A helical surface that mixes carboxylates and amides with a few hydrophobic side chains poses a double problem: a binder has to cover the nonpolar groups while leaving the polar ones either solvated or hydrogen bonded. Such a site, on a DNA-binding PadR family transcriptional regulator, was addressed here with a nanobody (VHH). All structures were modeled, and the effects on binding were estimated from them without any experimental test.

Target sequence: MISMKKTPPYRQQEPLDSDKPRPAAMGGKEHCLGGRKHRRERMFDSADIRLLIMHFLAQGPAHGYELIKAIQELSKGEYTPSASIVYPNLTFLEEQGMASPVYDGAGKKQYRLTEEGQSLLDVQRGNLNGIIDRLYSMAILSNNRSIPEMQRAINNIRTALNLRLAKGKISQQALYNIIDALDNAAKEIERS

Starting nanobody: EVQLVESGGGLVQAGESLRLSCAASGSLSGASIVGWYRQPPGKQREGVAAIFGETLIVYAESVKGRFAISKANAKNTVYLQMNSLRPEDTAVYYCKVIRGGNTYWGQGTQVTVSS

The predicted pose of the binder on its target:
Amino acid sequence: MISMKKTPPYRQQEPLDSDKPRPAAMGGKEHCLGGRKHRRERMFDSADIRLLIMHFLAQGPAHGYELIKAIQELSKGEYTPSASIVYPNLTFLEEQGMASPVYDGAGKKQYRLTEEGQSLLDVQRGNLNGIIDRLYSMAILSNNRSIPEMQRAINNIRTALNLRLAKGKISQQALYNIIDALDNAAKEIERS
Amino acid sequence: EVQLVESGGGLVQAGESLRLSCAASGSLSGASIVGWYRQPPGKQREGVAAIFGETLIVYAESVKGRFAISKANAKNTVYLQMNSLRPEDTAVYYCKVIRGGNTYWGQGTQVTVSS
Repeated sequence: MISMKKTPPYRQQEPLDSDKPRPAAMGGKEHCLGGRKHRRERMFDSADIRLLIMHFLAQGPAHGYELIKAIQELSKGEYTPSASIVYPNLTFLEEQGMASPVYDGAGKKQYRLTEEGQSLLDVQRGNLNGIIDRLYSMAILSNNRSIPEMQRAINNIRTALNLRLAKGKISQQALYNIIDALDNAAKEIERS
Repeated sequence: EVQLVESGGGLVQAGESLRLSCAASGSLSGASIVGWYRQPPGKQREGVAAIFGETLIVYAESVKGRFAISKANAKNTVYLQMNSLRPEDTAVYYCKVIRGGNTYWGQGTQVTVSS
């Protein structure tokens, strides 16, 4: 049985904000290796989205739809936040003084990062880099796992394991043989 | 205009503590940001800790749990308590204040942590 580690959402890492409850925006279930699909899109809470927004606003003023597109492009299409996620977080940043409205040449509303917003982003640079790394890893992992030969190989080993475990009570020798095979495969993969 | 003067830096051993102070020539009440930033040798300046308005405190991931920022408005002073110091905390530490739409920086104080 693989040990499941429960890691709370990032928002609990700020010392003096730890006493303030965050909204339960990430109400999803724990990740389970029992064959459930991965819920990567729900692992970005509101604090993560706000840091991503500030990251792109630091590069220049942007409309809300441009921020959605920028996040999508950063993940190479694997994650596209909805307008219902992005716009409330833009409003929050504006209310907190982290972003402010500016208007483009056509009179359409954009947002720019304030000095306060930049100052917060500079303190949170490590957290932002972690979020960006997760988005990038999603894209790379998804692309590599989408290779048809890779998908077939992964499905073959999953099927073989499940069929063997379903044959009935497993002997101790068979269990160790299966574990050894999986461990050896993992070592060979790490060495590729 | 606000002038900021940092003090309390020095040479310490890993695991020891230091307390930095930043004295402001004007009121810190109503500042939108008061904070500490540092520039490690050969690296770009990075944020360490900041107080946003009067209530929101944020810390860089690398110092959370070890450092504590505070502000004494009656003394126009910002503090950074640095515990369990590590060699990677070696840097020039700068005080930053944003007030009245203007950004102010101190001259910096050197902190060197030897192993």

Residues were numbered sequentially along each chain, not by an antibody scheme. In the starting model, Ser32 of CDR1 hydrogen bonded to target Glu116, against which Ile33 also rested. In CDR2, Phe52 covered target Met98 and Leu120, Val58 met target Leu120 and Val123, and the Tyr59 backbone bonded to target Gln124. In CDR3, Lys96 bonded to target Ser119, and Ile98 lay against target Glu115 and Glu116. Framework Tyr37 bonded to the backbone of target Ser119 and contacted target Val123, while Gly47 shared a backbone hydrogen bond with target Asp122. Each mutant was made from, and compared with, the best nanobody so far, called the template.

The mutant carrying p.Leu56Asp and p.Ile98Tyr was predicted to bind far more weakly. It could not be placed reliably on the target. Binder Leu56 had made no steady contact, whereas Ile98 had lain against two target glutamates, where a bulkier ring may have fitted poorly.

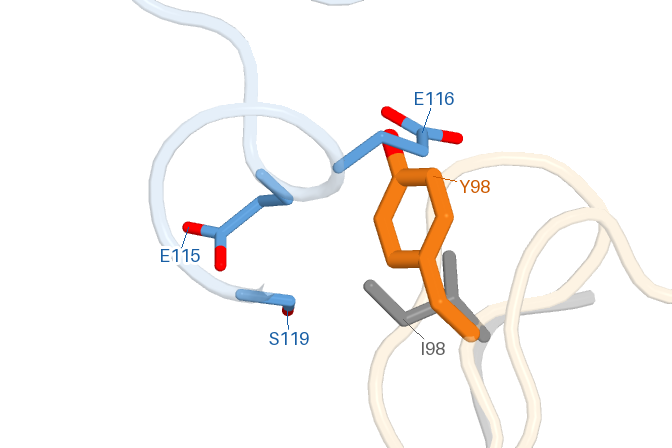
The p.Ile98Tyr edit is overlaid on the template pose, with the old side chain gray, the new one orange, and target Glu115, Glu116 and Ser119 blue. Each close-up shows one of several predicted models, with close polar atoms joined by dashes; the discussion ignores those that don't recur across predictions.

Combining p.Ile33His with p.Lys96Gln also greatly weakened predicted binding. No dependable complex emerged. The edits replaced both a nonpolar contact with target Glu116 and the amine that bonded to target Ser119, so either could have been responsible.

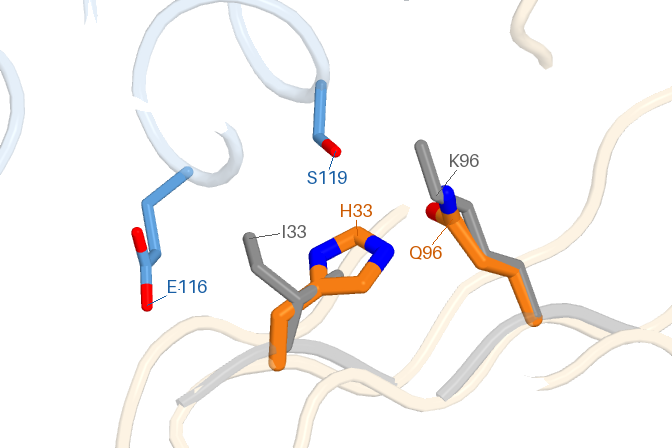
The p.Ile33His and p.Lys96Gln edits are overlaid near target Glu116 and Ser119.

With p.Ser32Asp and p.Ile33Leu, predicted binding was far weaker. Both original residues had contacted target Glu116, and the mutant had no well-defined position. Exchanging a hydroxyl donor for a carboxylate beside that glutamate plausibly introduced repulsion, although the leucine's effect was not separable.

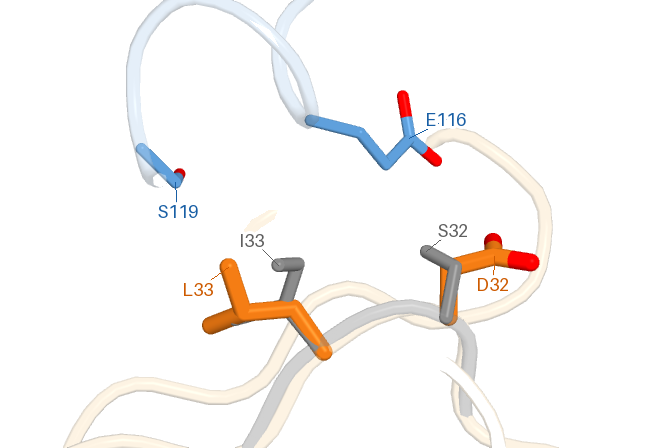
The p.Ser32Asp and p.Ile33Leu edits are overlaid beside target Glu116 and Ser119.

The pair p.Leu56Asp and p.Thr103Asp was predicted to weaken binding. Binder Asp56 only grazed target Gln96. Where Thr103 had lightly touched target Glu115, Asp103 brought a like charge close, which was probably unfavorable. The hydrogen bond from the Tyr59 backbone to target Gln124 also disappeared.

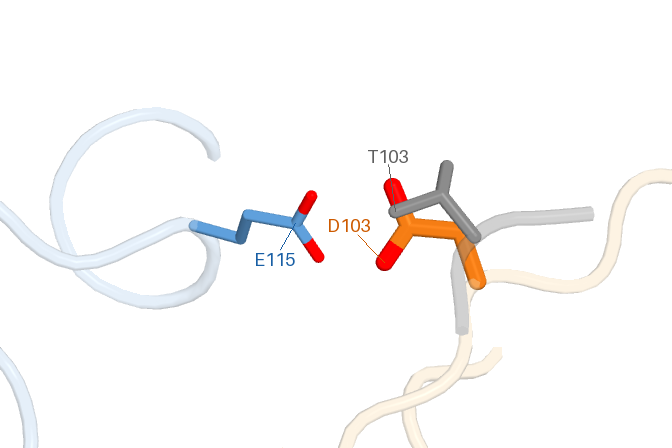
The p.Thr103Asp edit is shown with target Glu115.

Introducing p.Tyr59Ile and p.Ile98Leu made predicted binding much weaker. Binder Leu98 retained the contacts with both target glutamates, but the nanobody shifted. Ile59 only brushed target Val123 and Gln124, without the former backbone bond, and Tyr37 lost its hold on target Ser119 and Val123. The damage thus appeared to spread beyond the edited positions.

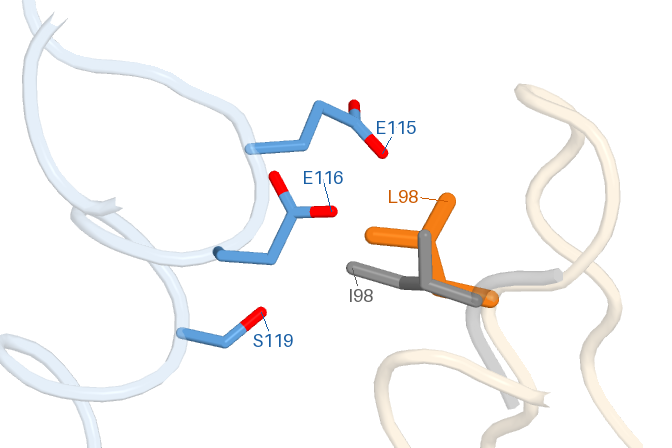
The p.Ile98Leu edit is shown with target Glu115, Glu116 and Ser119.

The mutant with p.Val58His and p.Ile98Leu was expected to bind far more weakly. Its placement was too uncertain to assign contacts. Polar histidine may have been a poor substitute for valine against target Leu120 and Val123, but the accompanying leucine had also been present in the preceding loss.

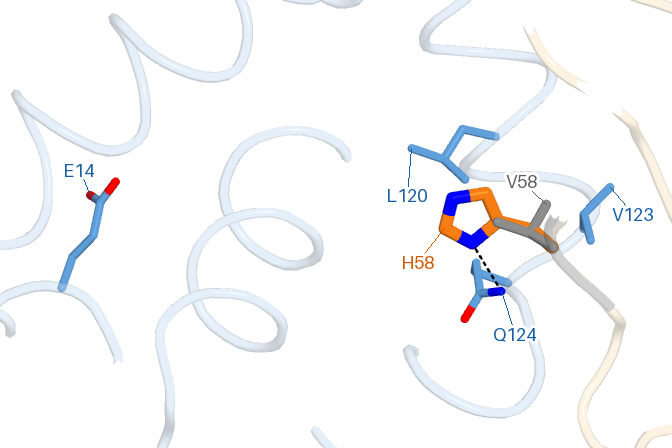
The p.Val58His edit appears with target Leu120, Val123 and Gln124.

Predicted binding was weaker after p.Ser32Lys and p.Tyr59Leu. The nanobody moved, leaving Lys32 in marginal contact with target Glu116 and Leu59 in marginal contact with target Val123. Neither kept its predecessor's hydrogen bond. An opposite charge apparently could not stand in for the short, well-placed serine hydroxyl.

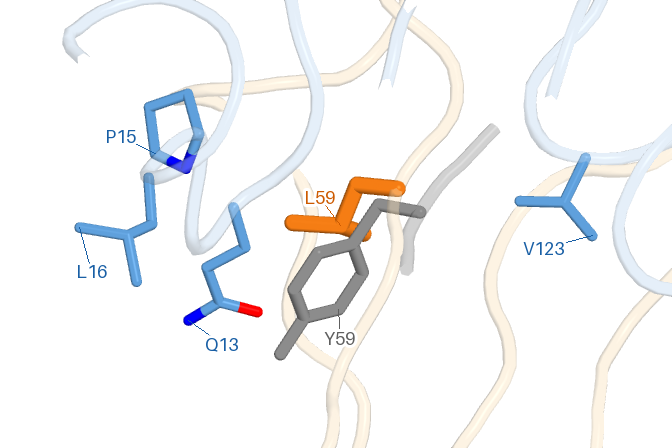
The p.Tyr59Leu edit appears with target Gln13, Pro15, Leu16 and Val123.

Together, p.Ile33Arg and p.Phe52Asn were predicted to weaken binding severely. The model gave no trustworthy arrangement of the two chains. Asparagine removed the aromatic ring that had covered target Met98 and Leu120, a likely cost that any attraction between arginine and target Glu116 did not offset.

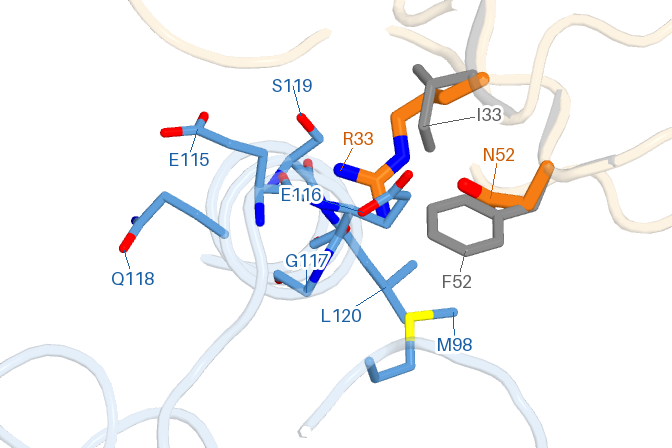
The p.Phe52Asn and p.Ile33Arg edits are overlaid near target Met98, Glu116, Ser119 and Leu120.

The edits p.Ile57Leu and p.Gly100Arg left predicted binding essentially unchanged, and they were not carried forward. Although the nanobody shifted, neither position contacted the target consistently before or after, which probably explained the tolerance.

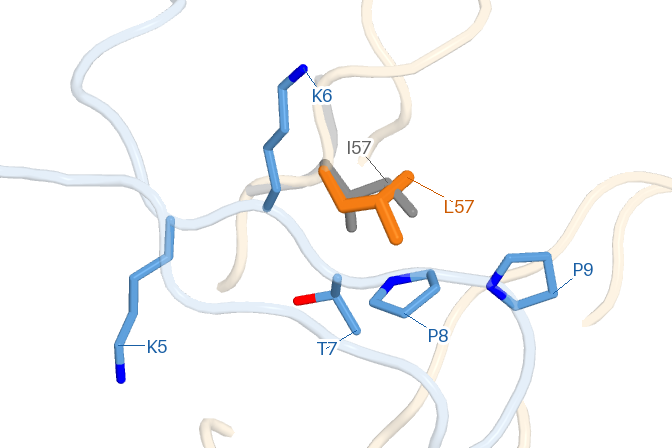
The p.Ile57Leu edit is shown with target Lys5 through Pro9, with the template overlaid on the new pose.

For p.Ser32Asn with p.Ile98Phe, computed binding was far weaker. No reliable complex was obtained. Both edits enlarged side chains that had contacted target Glu116, so crowding was a possible cause, even though asparagine could in principle still donate a hydrogen bond.

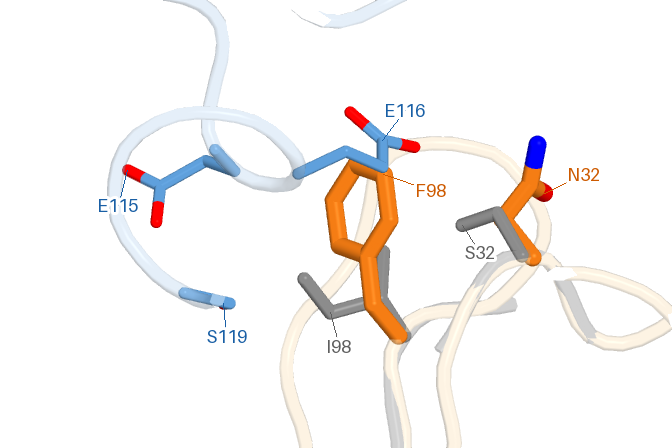
The p.Ile98Phe and p.Ser32Asn edits are overlaid near target Glu115, Glu116 and Ser119.

Pairing p.Ser32Asp with p.Ala50Lys sharply weakened predicted binding. The binding geometry was left unresolved. Aspartate again risked repelling target Glu116, while lysine put a long, charged chain where the small Ala50 had just reached hydrophobic target Val123.

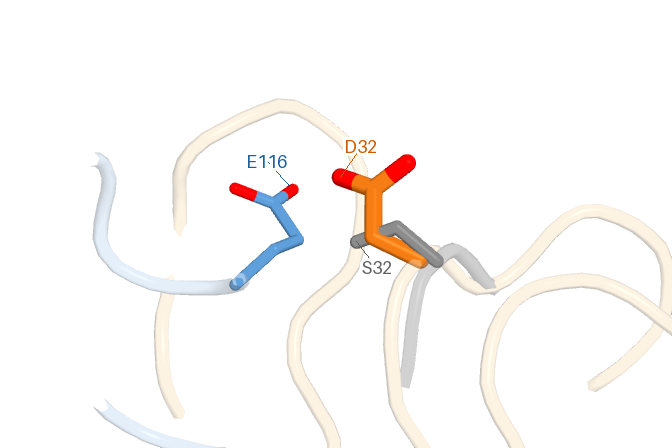
The p.Ser32Asp edit is overlaid beside target Glu116.

The mutant bearing p.Phe52Tyr and p.Leu56Phe showed much weaker predicted binding. It too lacked a credible placement, so no new contacts were available to explain the loss. An added hydroxyl near target Met98 and Leu120, or a large ring at the previously unengaged binder position 56, may have been hard to accommodate.

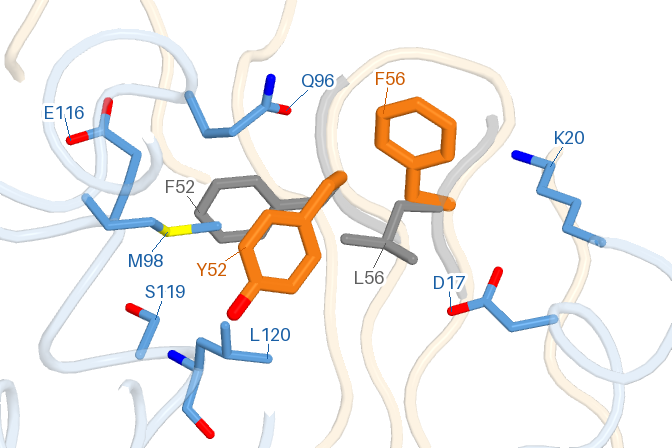
The p.Phe52Tyr and p.Leu56Phe edits are overlaid near target Gln96, Met98 and Leu120.

A large fall in predicted binding followed p.Ser32Leu and p.Ile57Val. The mutant could not be positioned with confidence. Leucine had no side-chain donor for target Glu116, and because binder Ile57 had lacked a steady contact, loss of the serine was the likelier cause.

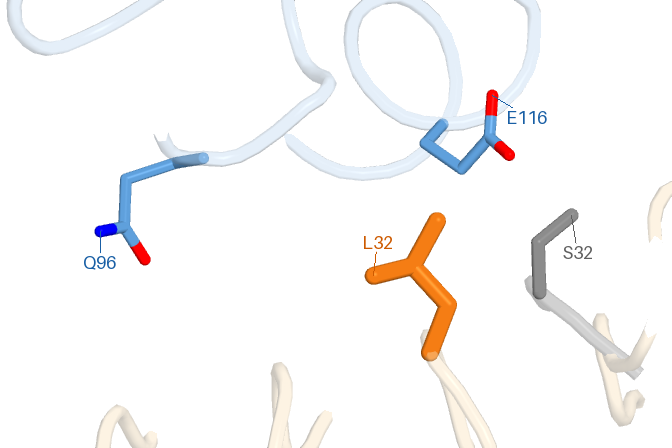
The p.Ser32Leu edit is shown with target Gln96 and Glu116.

The combination of p.Leu56Gln and p.Val58Tyr was predicted to strengthen binding, and this mutant became the template. Binder Gln56 formed a hydrogen bond to target Gln96, where leucine had made no lasting contact. Tyr58 lay against target Leu120 and Gln124 instead of Leu120 and Val123. Elsewhere, Ile33 gained contact with target Leu120 and Phe52 with target Gln96, although the Tyr59 backbone bond was lost. Amide pairing and a broader aromatic surface may both have helped, but neither edit was tested alone.

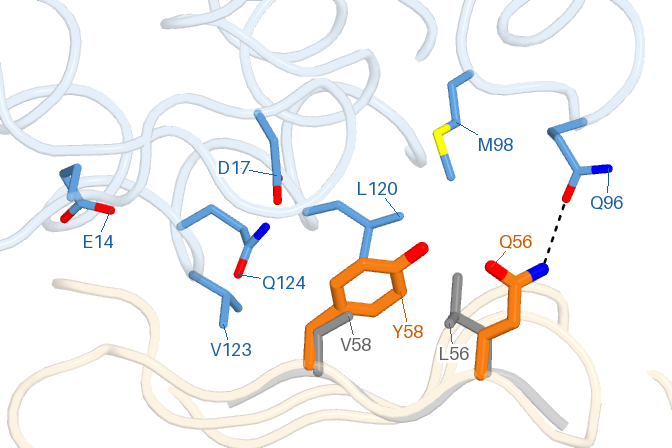
The p.Val58Tyr and p.Leu56Gln edits appear with target Gln96, Leu120, Val123 and Gln124.

On this template, p.Ile33Met and p.Thr103Val made predicted binding stronger, and both were retained. Binder Ile33 had contacted target Glu116, Ser119 and Leu120, whereas Met33 rested on Ser119 alone. Val103 settled against target Glu115, which threonine had scarcely reached. As the nanobody shifted, Tyr37 exchanged its contacts with target Ser119 and Val123 for packing and a hydrogen bond with target Asp122, and Phe52 traded target Gln96 for Ser119. The gain could have arisen from the valine contact, the flexible methionine or the rearrangement as a whole.

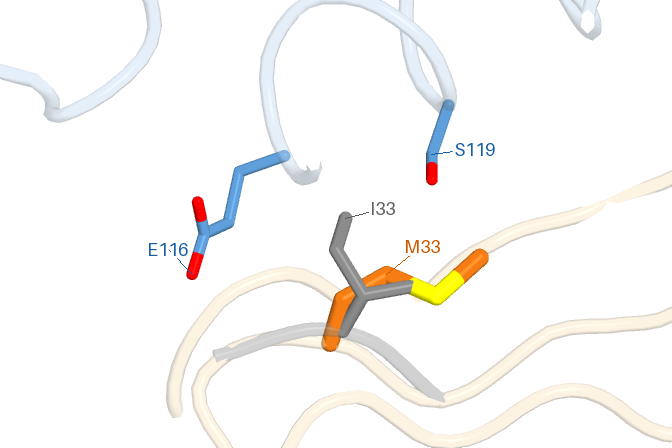
The p.Ile33Met edit is shown with target Glu116 and Ser119, with the template overlaid on the new pose.

The best design overall therefore carried p.Ile33Met, p.Leu56Gln, p.Val58Tyr and p.Thr103Val. Its predicted binding was far stronger than that of the starting nanobody. Its interface was modeled with confidence and again included the Tyr59 backbone bond to target Gln124.

Final nanobody: EVQLVESGGGLVQAGESLRLSCAASGSLSGASMVGWYRQPPGKQREGVAAIFGETQIYYAESVKGRFAISKANAKNTVYLQMNSLRPEDTAVYYCKVIRGGNVYWGQGTQVTVSS

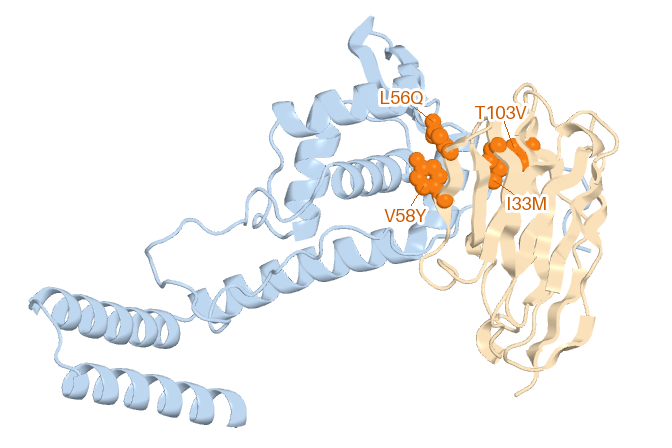
The final complex is shown with the target pale blue, the binder pale orange and the side chains that differ from the start as orange spheres.

Overall, the predictions favored aromatic cover of the target's hydrophobic patch, with binder Phe52 on Met98 and Leu120 and binder Tyr58 on Leu120. Around it they favored hydrogen bonds from a small hydroxyl at Ser32 to target Glu116, an amide at Gln56 to target Gln96, an amine at Lys96 to target Ser119, and a phenol at Tyr37 to target Asp122, supported by the Gly47 and Tyr59 backbones. Nonpolar, nonaromatic side chains at binder Met33, Ile98 and Val103 suited the helix around target Glu115, Glu116 and Ser119. Because edits came in pairs, these individual preferences remained inferences. The predictions argued against placing carboxylates beside the target glutamates, putting aromatic rings at binder position 98, or replacing binder Ser32, Phe52 or Tyr59, and no mutant with added positive charge improved predicted binding to this acidic site.